Editing a minibinder against the toxin RelE

The target is the toxin RelE from Erysipelotrichales: MNWDYVLTEEAKKDFKKMDGTQKQIVLAMLEKLRINPLPKFKGGYGIPLGNDTTTGNLSTYLKLKARGFGIRIVYELIEEDGISKVIVIGMREDKKVYKQAVKRIRQQKAD

The starting design is a 72-residue minibinder: QKLSKEEFERRLKIMEKLSKFLERRARKRGRASRRDRKLLYYLRMALKFAESDEEAFKKYFNKVLDFIMEDE

A model of the two together, with the target as the first chain:
């Protein structure tokens, strides 16, 4: 299976704000999306976001965590196309990253 | 399971730059943390084998990635 990723314009801006070490950690995390973006229960690296009514419905989205480095990546897996669409790259708590992802997803669907 | 030239060069560049930034951080702080020392070990092993042993390079690259994305 050939997997790849693309960044939204907002995710590109998130990446550009990071320092050199953070950028390389993010690039390494994104390589996992080229290797296997499936959810962990299917043998991939993705952590499903699930239905969380307090932060919005993210049931079709997944995340990667670099817990020791404080970095989170939220992505949508478009399995039919073999593409992971990166929505957020954040340096914050899981809850704040979730809220940012919901906001961006809603904005994309409104446009 | 062979890496394309693009995949190899991309991974190599990530490993080289990350190693450089972590070493610089250690010098600035006067020491490397235990986490950074472990990560540097895997990075240095990946770089050591990059030109001579693709399977070892891939192995240590995966150890770098797994270490970075530990859930605990």
């Amino acid at each position: 299976m050939n997997w790849d990723y693309v960044l939204t314009e907002e995710a590109k801006k998130d990446f550009k704000k990071m320092d050199g070490t953070q950028k390389q950690i993010v690039l390494a995390m994104l390589e996992k999306l080229r290797i296997n973006p499936l959810p962990k229960f299917k043998g991939g690296y993705g952590i499903p976001l699930g239905n969380d009514t307090t932060t919005g419905n993210l049931s079709t989205y997944l995340k990667l965590k670099a817990r020791g480095f404080g970095i989170r990546i939220v992505y949508e897996l478009i399995e039919e196309d073999g593409i992971s669409k990166v929505i957020v790259i954040g340096m914050r708590e899981d809850k704040k990253v979730y809220k940012q992802a919901v906001k961006r997803i809603r904005q994309q669907k409104a446009d | 399971q062979k890496l394309s030239k693009e995949e190899f060069e991309r991974r190599l560049k990530i490993m080289e730059k990350l190693s450089k930034f972590l070493e610089r951080r250690a010098r600035k702080r006067g020491r490397a943390s235990r986490r950074d020392r472990k990560l540097l070990y895997y990075l240095r092993m990946a770089l050591k084998f990059a030109e001579s042993d693709e399977e070892a390079f891939k192995k240590y690259f995966n150890k770098v990635l797994d270490f970075i994305m530990e859930d605990e």

All structures and binding changes described here are a computational model's predictions, not experimental observations.

The first candidate carries R35Y, L43A and D66N, and scores far below the starting design, which remains the parent (the design that new edits build on). In the parent, R35 on helix 2 hydrogen-bonds to the backbone of target G68, D66 on helix 3 forms a salt bridge with target K32, and L43 makes no lasting target contact. Losing those polar links may be costly, but the candidate cannot be placed reliably on the target.

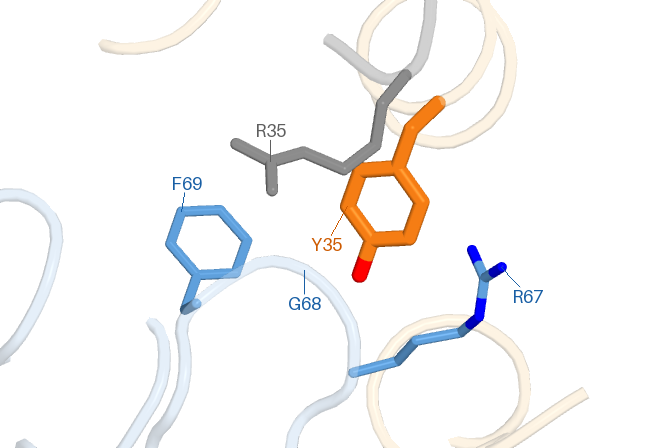
R35Y near target R67, G68 and F69, with the old side chain in gray, the new one in orange and target residues in blue. Each close-up shows one of several predicted models, with close polar atoms joined by dashes; the description keeps to bonds found in a majority of the models.

With I14L and R35Y, predicted affinity is lower than the parent's. On helix 1, I14 lies against target L27, A28 and E31, whereas L14 meets Q24 instead, and binder R10 loses its packing against target E31 and R34. Y35 moves the backbone hydrogen bond from target G68 to R67. Helix 1 seems to sit less well, though either edit could be responsible.

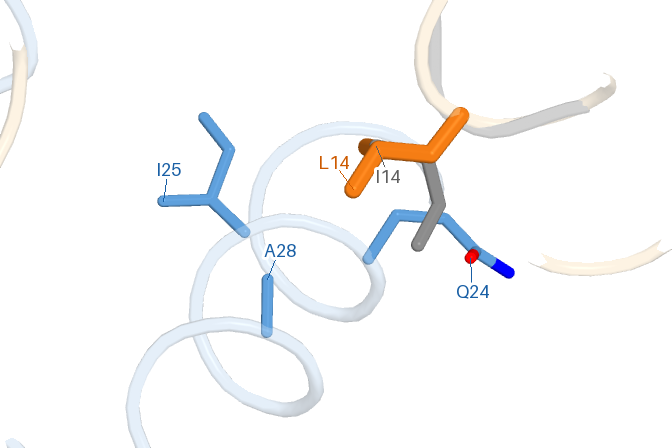
I14L near target Q24, I25 and A28, with the old binder laid onto the new pose.

Combining R10Y, N62S and I68K is strongly disfavored by the calculation. The parent's R10 pairs with target E31, N62 only grazes target I35, and I68 rests against target I25 and F69. No dependable pose emerges, but removing a salt bridge and putting a charge on a hydrophobic patch are both plausible costs.

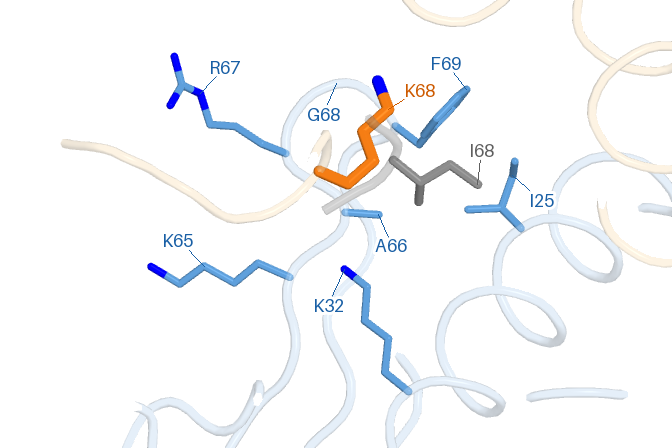
I68K among target I25, K32 and K65 through F69.

F21E with L22F, both on helix 1, is predicted to be neutral, so the parent stays. E21 keeps the ring's contacts with target G20, T21 and Q24 and adds a hydrogen bond to T21. L22 only brushes target T21, while the larger F22 reaches T21, I25 and F69. Binder L39 meanwhile loses target F69, so gains and losses may cancel.

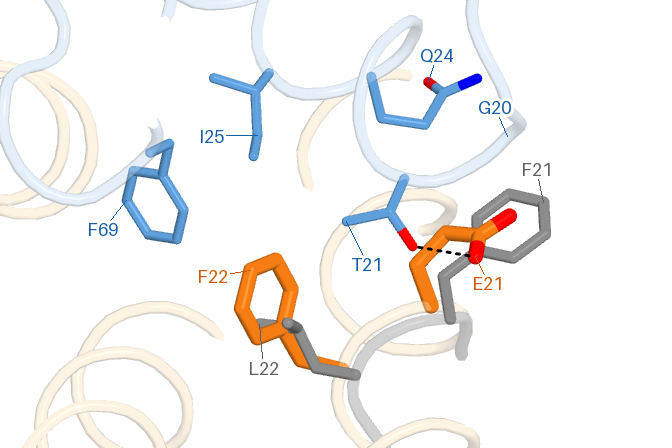
F21E and L22F beside target G20, T21, Q24, I25 and F69.

The candidate with R10Q, K17H and E72D has much lower predicted affinity. In the parent, K17 lies against target Q24 and the terminal E72 hardly reaches target R67. Neutral glutamine cannot replace R10's salt bridge to target E31, a possible cause, although the new binding arrangement is too uncertain to read.

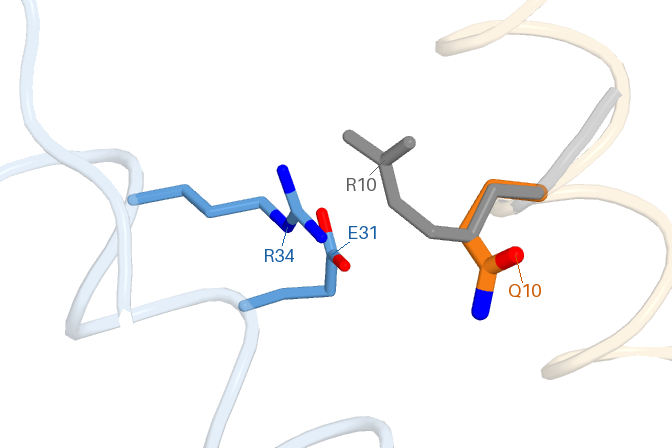
R10Q near target E31 and R34, with the variant laid onto the earlier design's pose.

Under L22F and D66N, the modelled interaction gets weaker. F22 reaches target F69, but the salt bridge from D66 to target K32 becomes a hydrogen bond, without the attraction of opposite charges. Binder F21 also loses target G20 and Q24, and binder R35 loses its hydrogen bond, so the cost may be spread out.

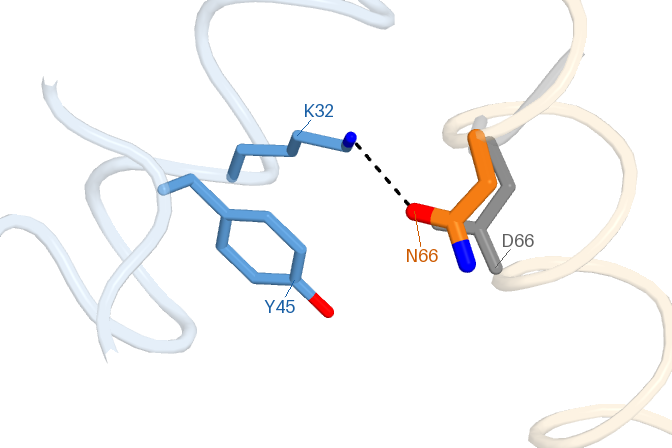
D66N beside target K32 and Y45.

D36E with M69L scores above the parent and takes its place. On helix 3, L69 keeps methionine's contacts with target M29 and K32 and trades L64 for Y45. Leucine is similarly hydrophobic but less flexible, which may suit this site. On helix 2, D36 skims target F69 and E36 has no stable partner, while R35 loses contact with target F69 and its hydrogen bond to G68. The contacts point toward M69L, but neither edit is tested alone.

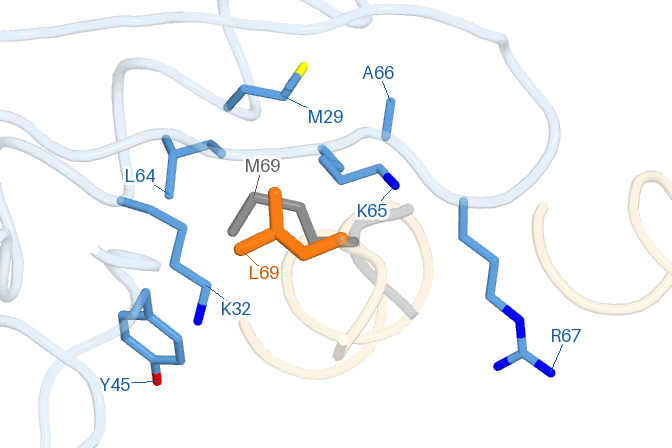
M69L among target M29, K32, Y45 and L64 through R67.

Adding I14L and F67V is predicted to be beneficial, and both are carried forward. This time L14 stays against target L27 and A28, a nonpolar match, giving up only E31. On helix 3, F67 scarcely meets target R67 and V67 has no regular contact. Binder R35 regains target F69, while binder R11 loses a salt bridge to target E31. These contacts do not clearly explain the gain, but I14L evidently fares differently in different company.

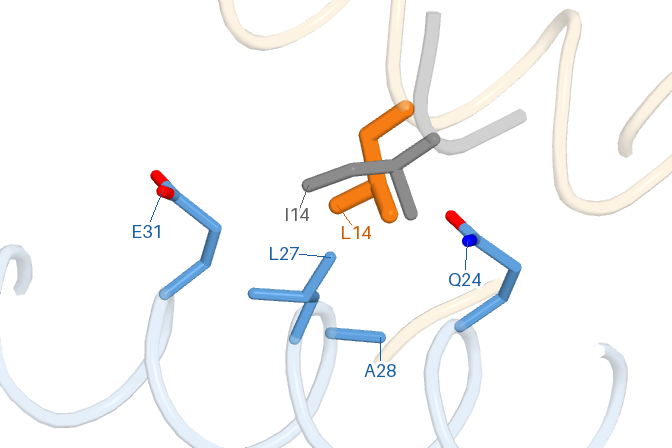
I14L beside target Q24, L27, A28 and E31.

L18I and R24K, both on helix 1, score far below the new parent. L18 nestles against target Q24 and I25, while binder R24 has no consistent target partner. With no trustworthy pose, one can only suspect that isoleucine, which branches closer to the backbone, fits poorly here.

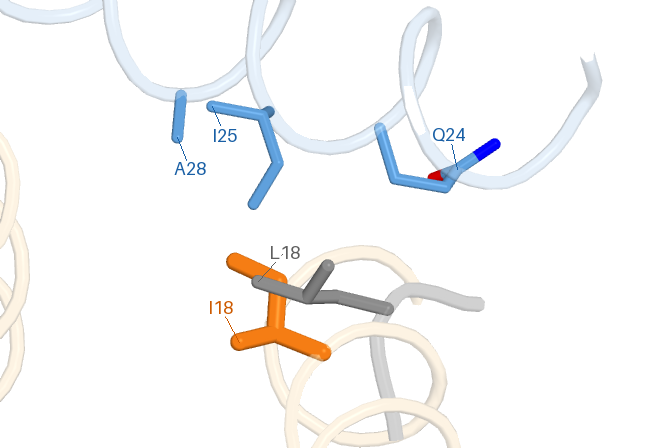
L18I near target Q24, I25 and A28.

Pairing L18F with L39M is predicted to be strongly deleterious. Both edits replace interface leucines, L18 against target Q24 and I25, and L39, on helix 2, against target F69. The replacements remain hydrophobic, which suggests that shape matters, though the model cannot settle on a complex.

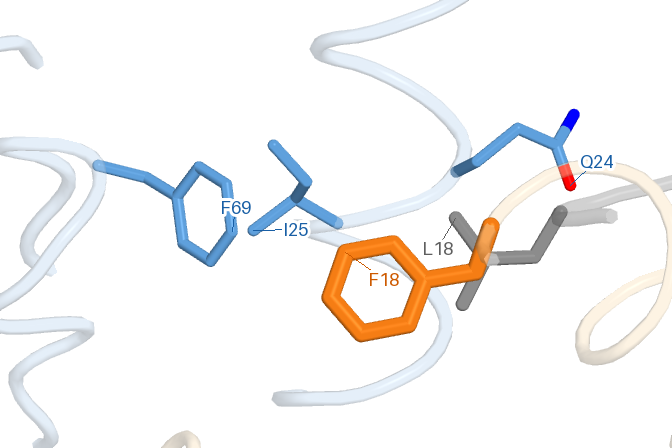
L18F near target Q24, I25 and F69.

With L14G, L18M and F61H, the modelled interaction gets much weaker. Glycine removes the side chain that covers target L27 and A28 and tends to destabilize helices. Methionine reshapes position 18, and histidine replaces the helix 3 ring resting on target E31. The new contacts are unresolved, and any of these could matter.

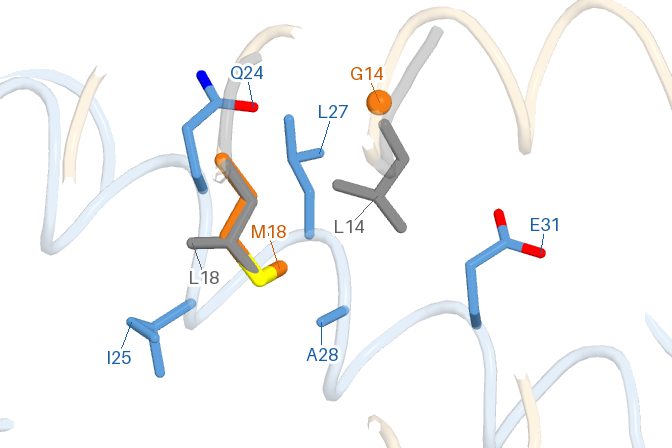
L14G and L18M near target Q24, I25, L27, A28 and E31, with the variant laid onto the earlier design's pose.

The calculation disfavors R35F with L69R. F35 covers target G68 and F69 as arginine does. R69, however, gives up leucine's contacts with target M29 and K32 and sits near the like charge of target K40. Binder D66 loses its salt bridge and F61 loses target E31. Repulsion and lost packing probably outweigh new contacts from binder L65 and I68.

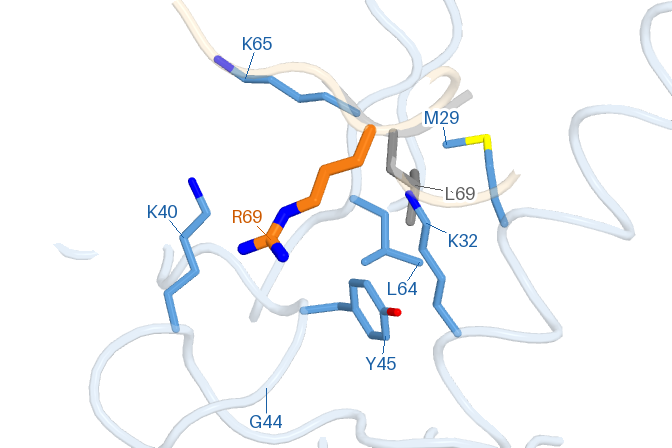
L69R among target M29, K32, K40 and Y45.

Predicted affinity is higher with K17N, F21E and I68V, and this candidate becomes the parent. N17 keeps lysine's contact with target Q24. E21 lets go of Q24 but stays against target G20 and T21 and hydrogen-bonds to the T21 backbone, which a phenylalanine side chain cannot do. The smaller V68 holds target I25 and adds A28. Since F21E appears earlier in a neutral pair, it cannot simply be given the credit.

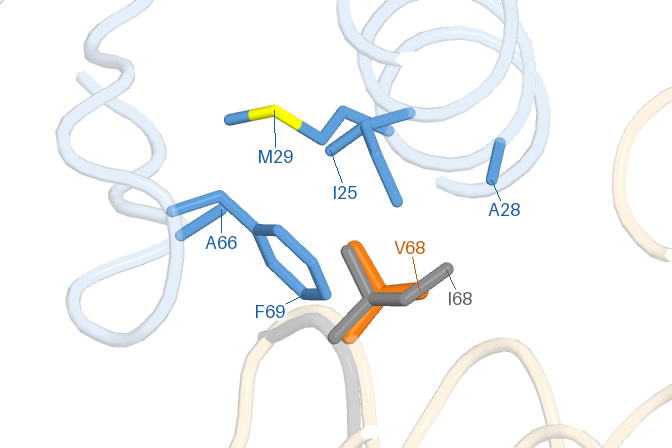
I68V among target I25, A28, M29, A66 and F69.

Together, L22F, R35Y and D66N score far below this parent. F22 spreads over target T21, I25 and F69, but binder L18 loses I25, and E21 loses target G20 and its hydrogen bond. Y35 keeps target F69 but not G68, and N66 makes only glancing contact with target K32 and Y45 in place of the salt bridge.

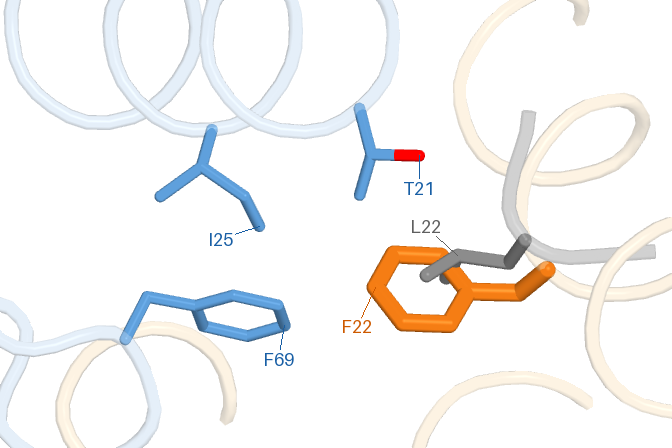
L22F beside target T21, I25 and F69.

L22F and R35Y without D66N are also predicted to be deleterious, though less severely. F22 and Y35 make the same contacts as in the previous candidate. Binder L18 again loses target I25, E21 loses its hydrogen bond, and L39 loses target F69, so the rings may displace existing contacts. The comparison isolates D66N as an added cost in this background, probably through the missing salt bridge.

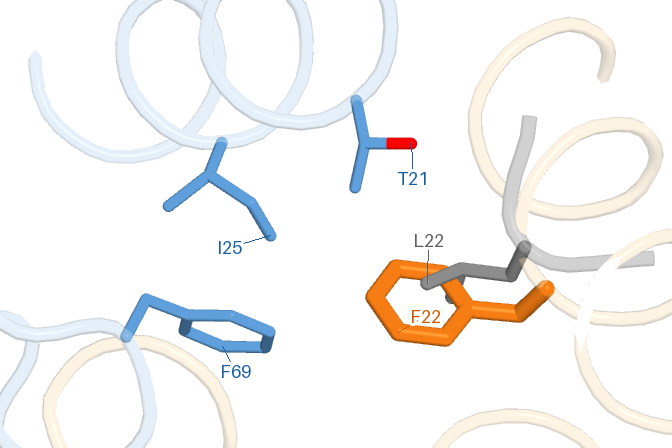
L22F with target T21, I25 and F69.

E21H with L65Y is strongly disfavored by the calculation. H21 touches target G20, T21 and Q24 but lacks glutamate's backbone hydrogen bond. On helix 3, Y65 keeps leucine's contacts with target A28, E31 and K32 and adds I35, while binder F61 loses E31. The missing hydrogen bond or crowding by tyrosine could explain why broader contact does not help.

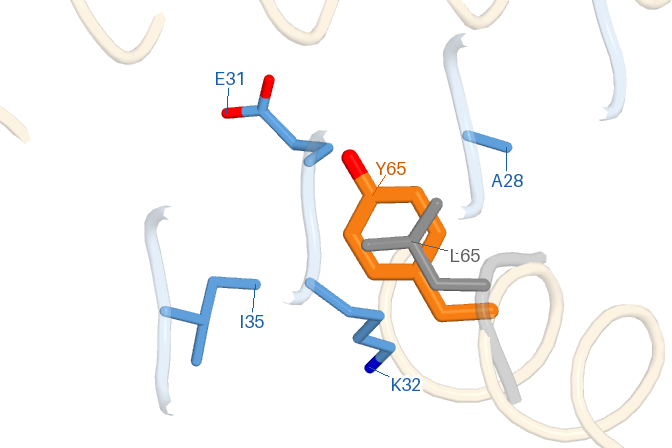
L65Y beside target A28, E31, K32 and I35.

The best design overall carries I14L, K17N, F21E, D36E, F67V, I68V and M69L. It scores far above the starting design, and its interface is modelled with confidence.

Its sequence is: QKLSKEEFERRLKLMENLSKELERRARKRGRASRRERKLLYYLRMALKFAESDEEAFKKYFNKVLDVVLEDE

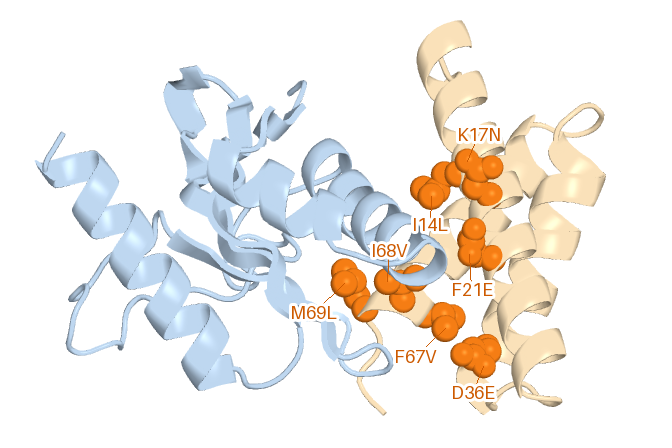
The whole final complex, with the target in pale blue, the binder in pale orange and side chains that differ from the start as orange spheres.

Against this target, the predictions favor a core of modestly sized aliphatic side chains: binder L14, L18, L65, V68 and L69 along the target helix from Q24 to K32. Binder F61 rests on target E31, while R35 and L39 cover the target loop at G68 and F69. Around this core they favor matched polar groups, with binder R10 facing target E31, D66 facing K32, N17 beside Q24 and E21 bonding to the T21 backbone. The acid at 66 has the most direct support, since the other preferences rest on combined edits.

The calculation disfavors candidates that put a positive charge at binder position 68 or 69, remove the charge at 10 or 66, replace L18, or place an aromatic ring at 35 or 65. Phenylalanine at 22 adds contacts of its own, but always alongside losses elsewhere and never with a predicted gain.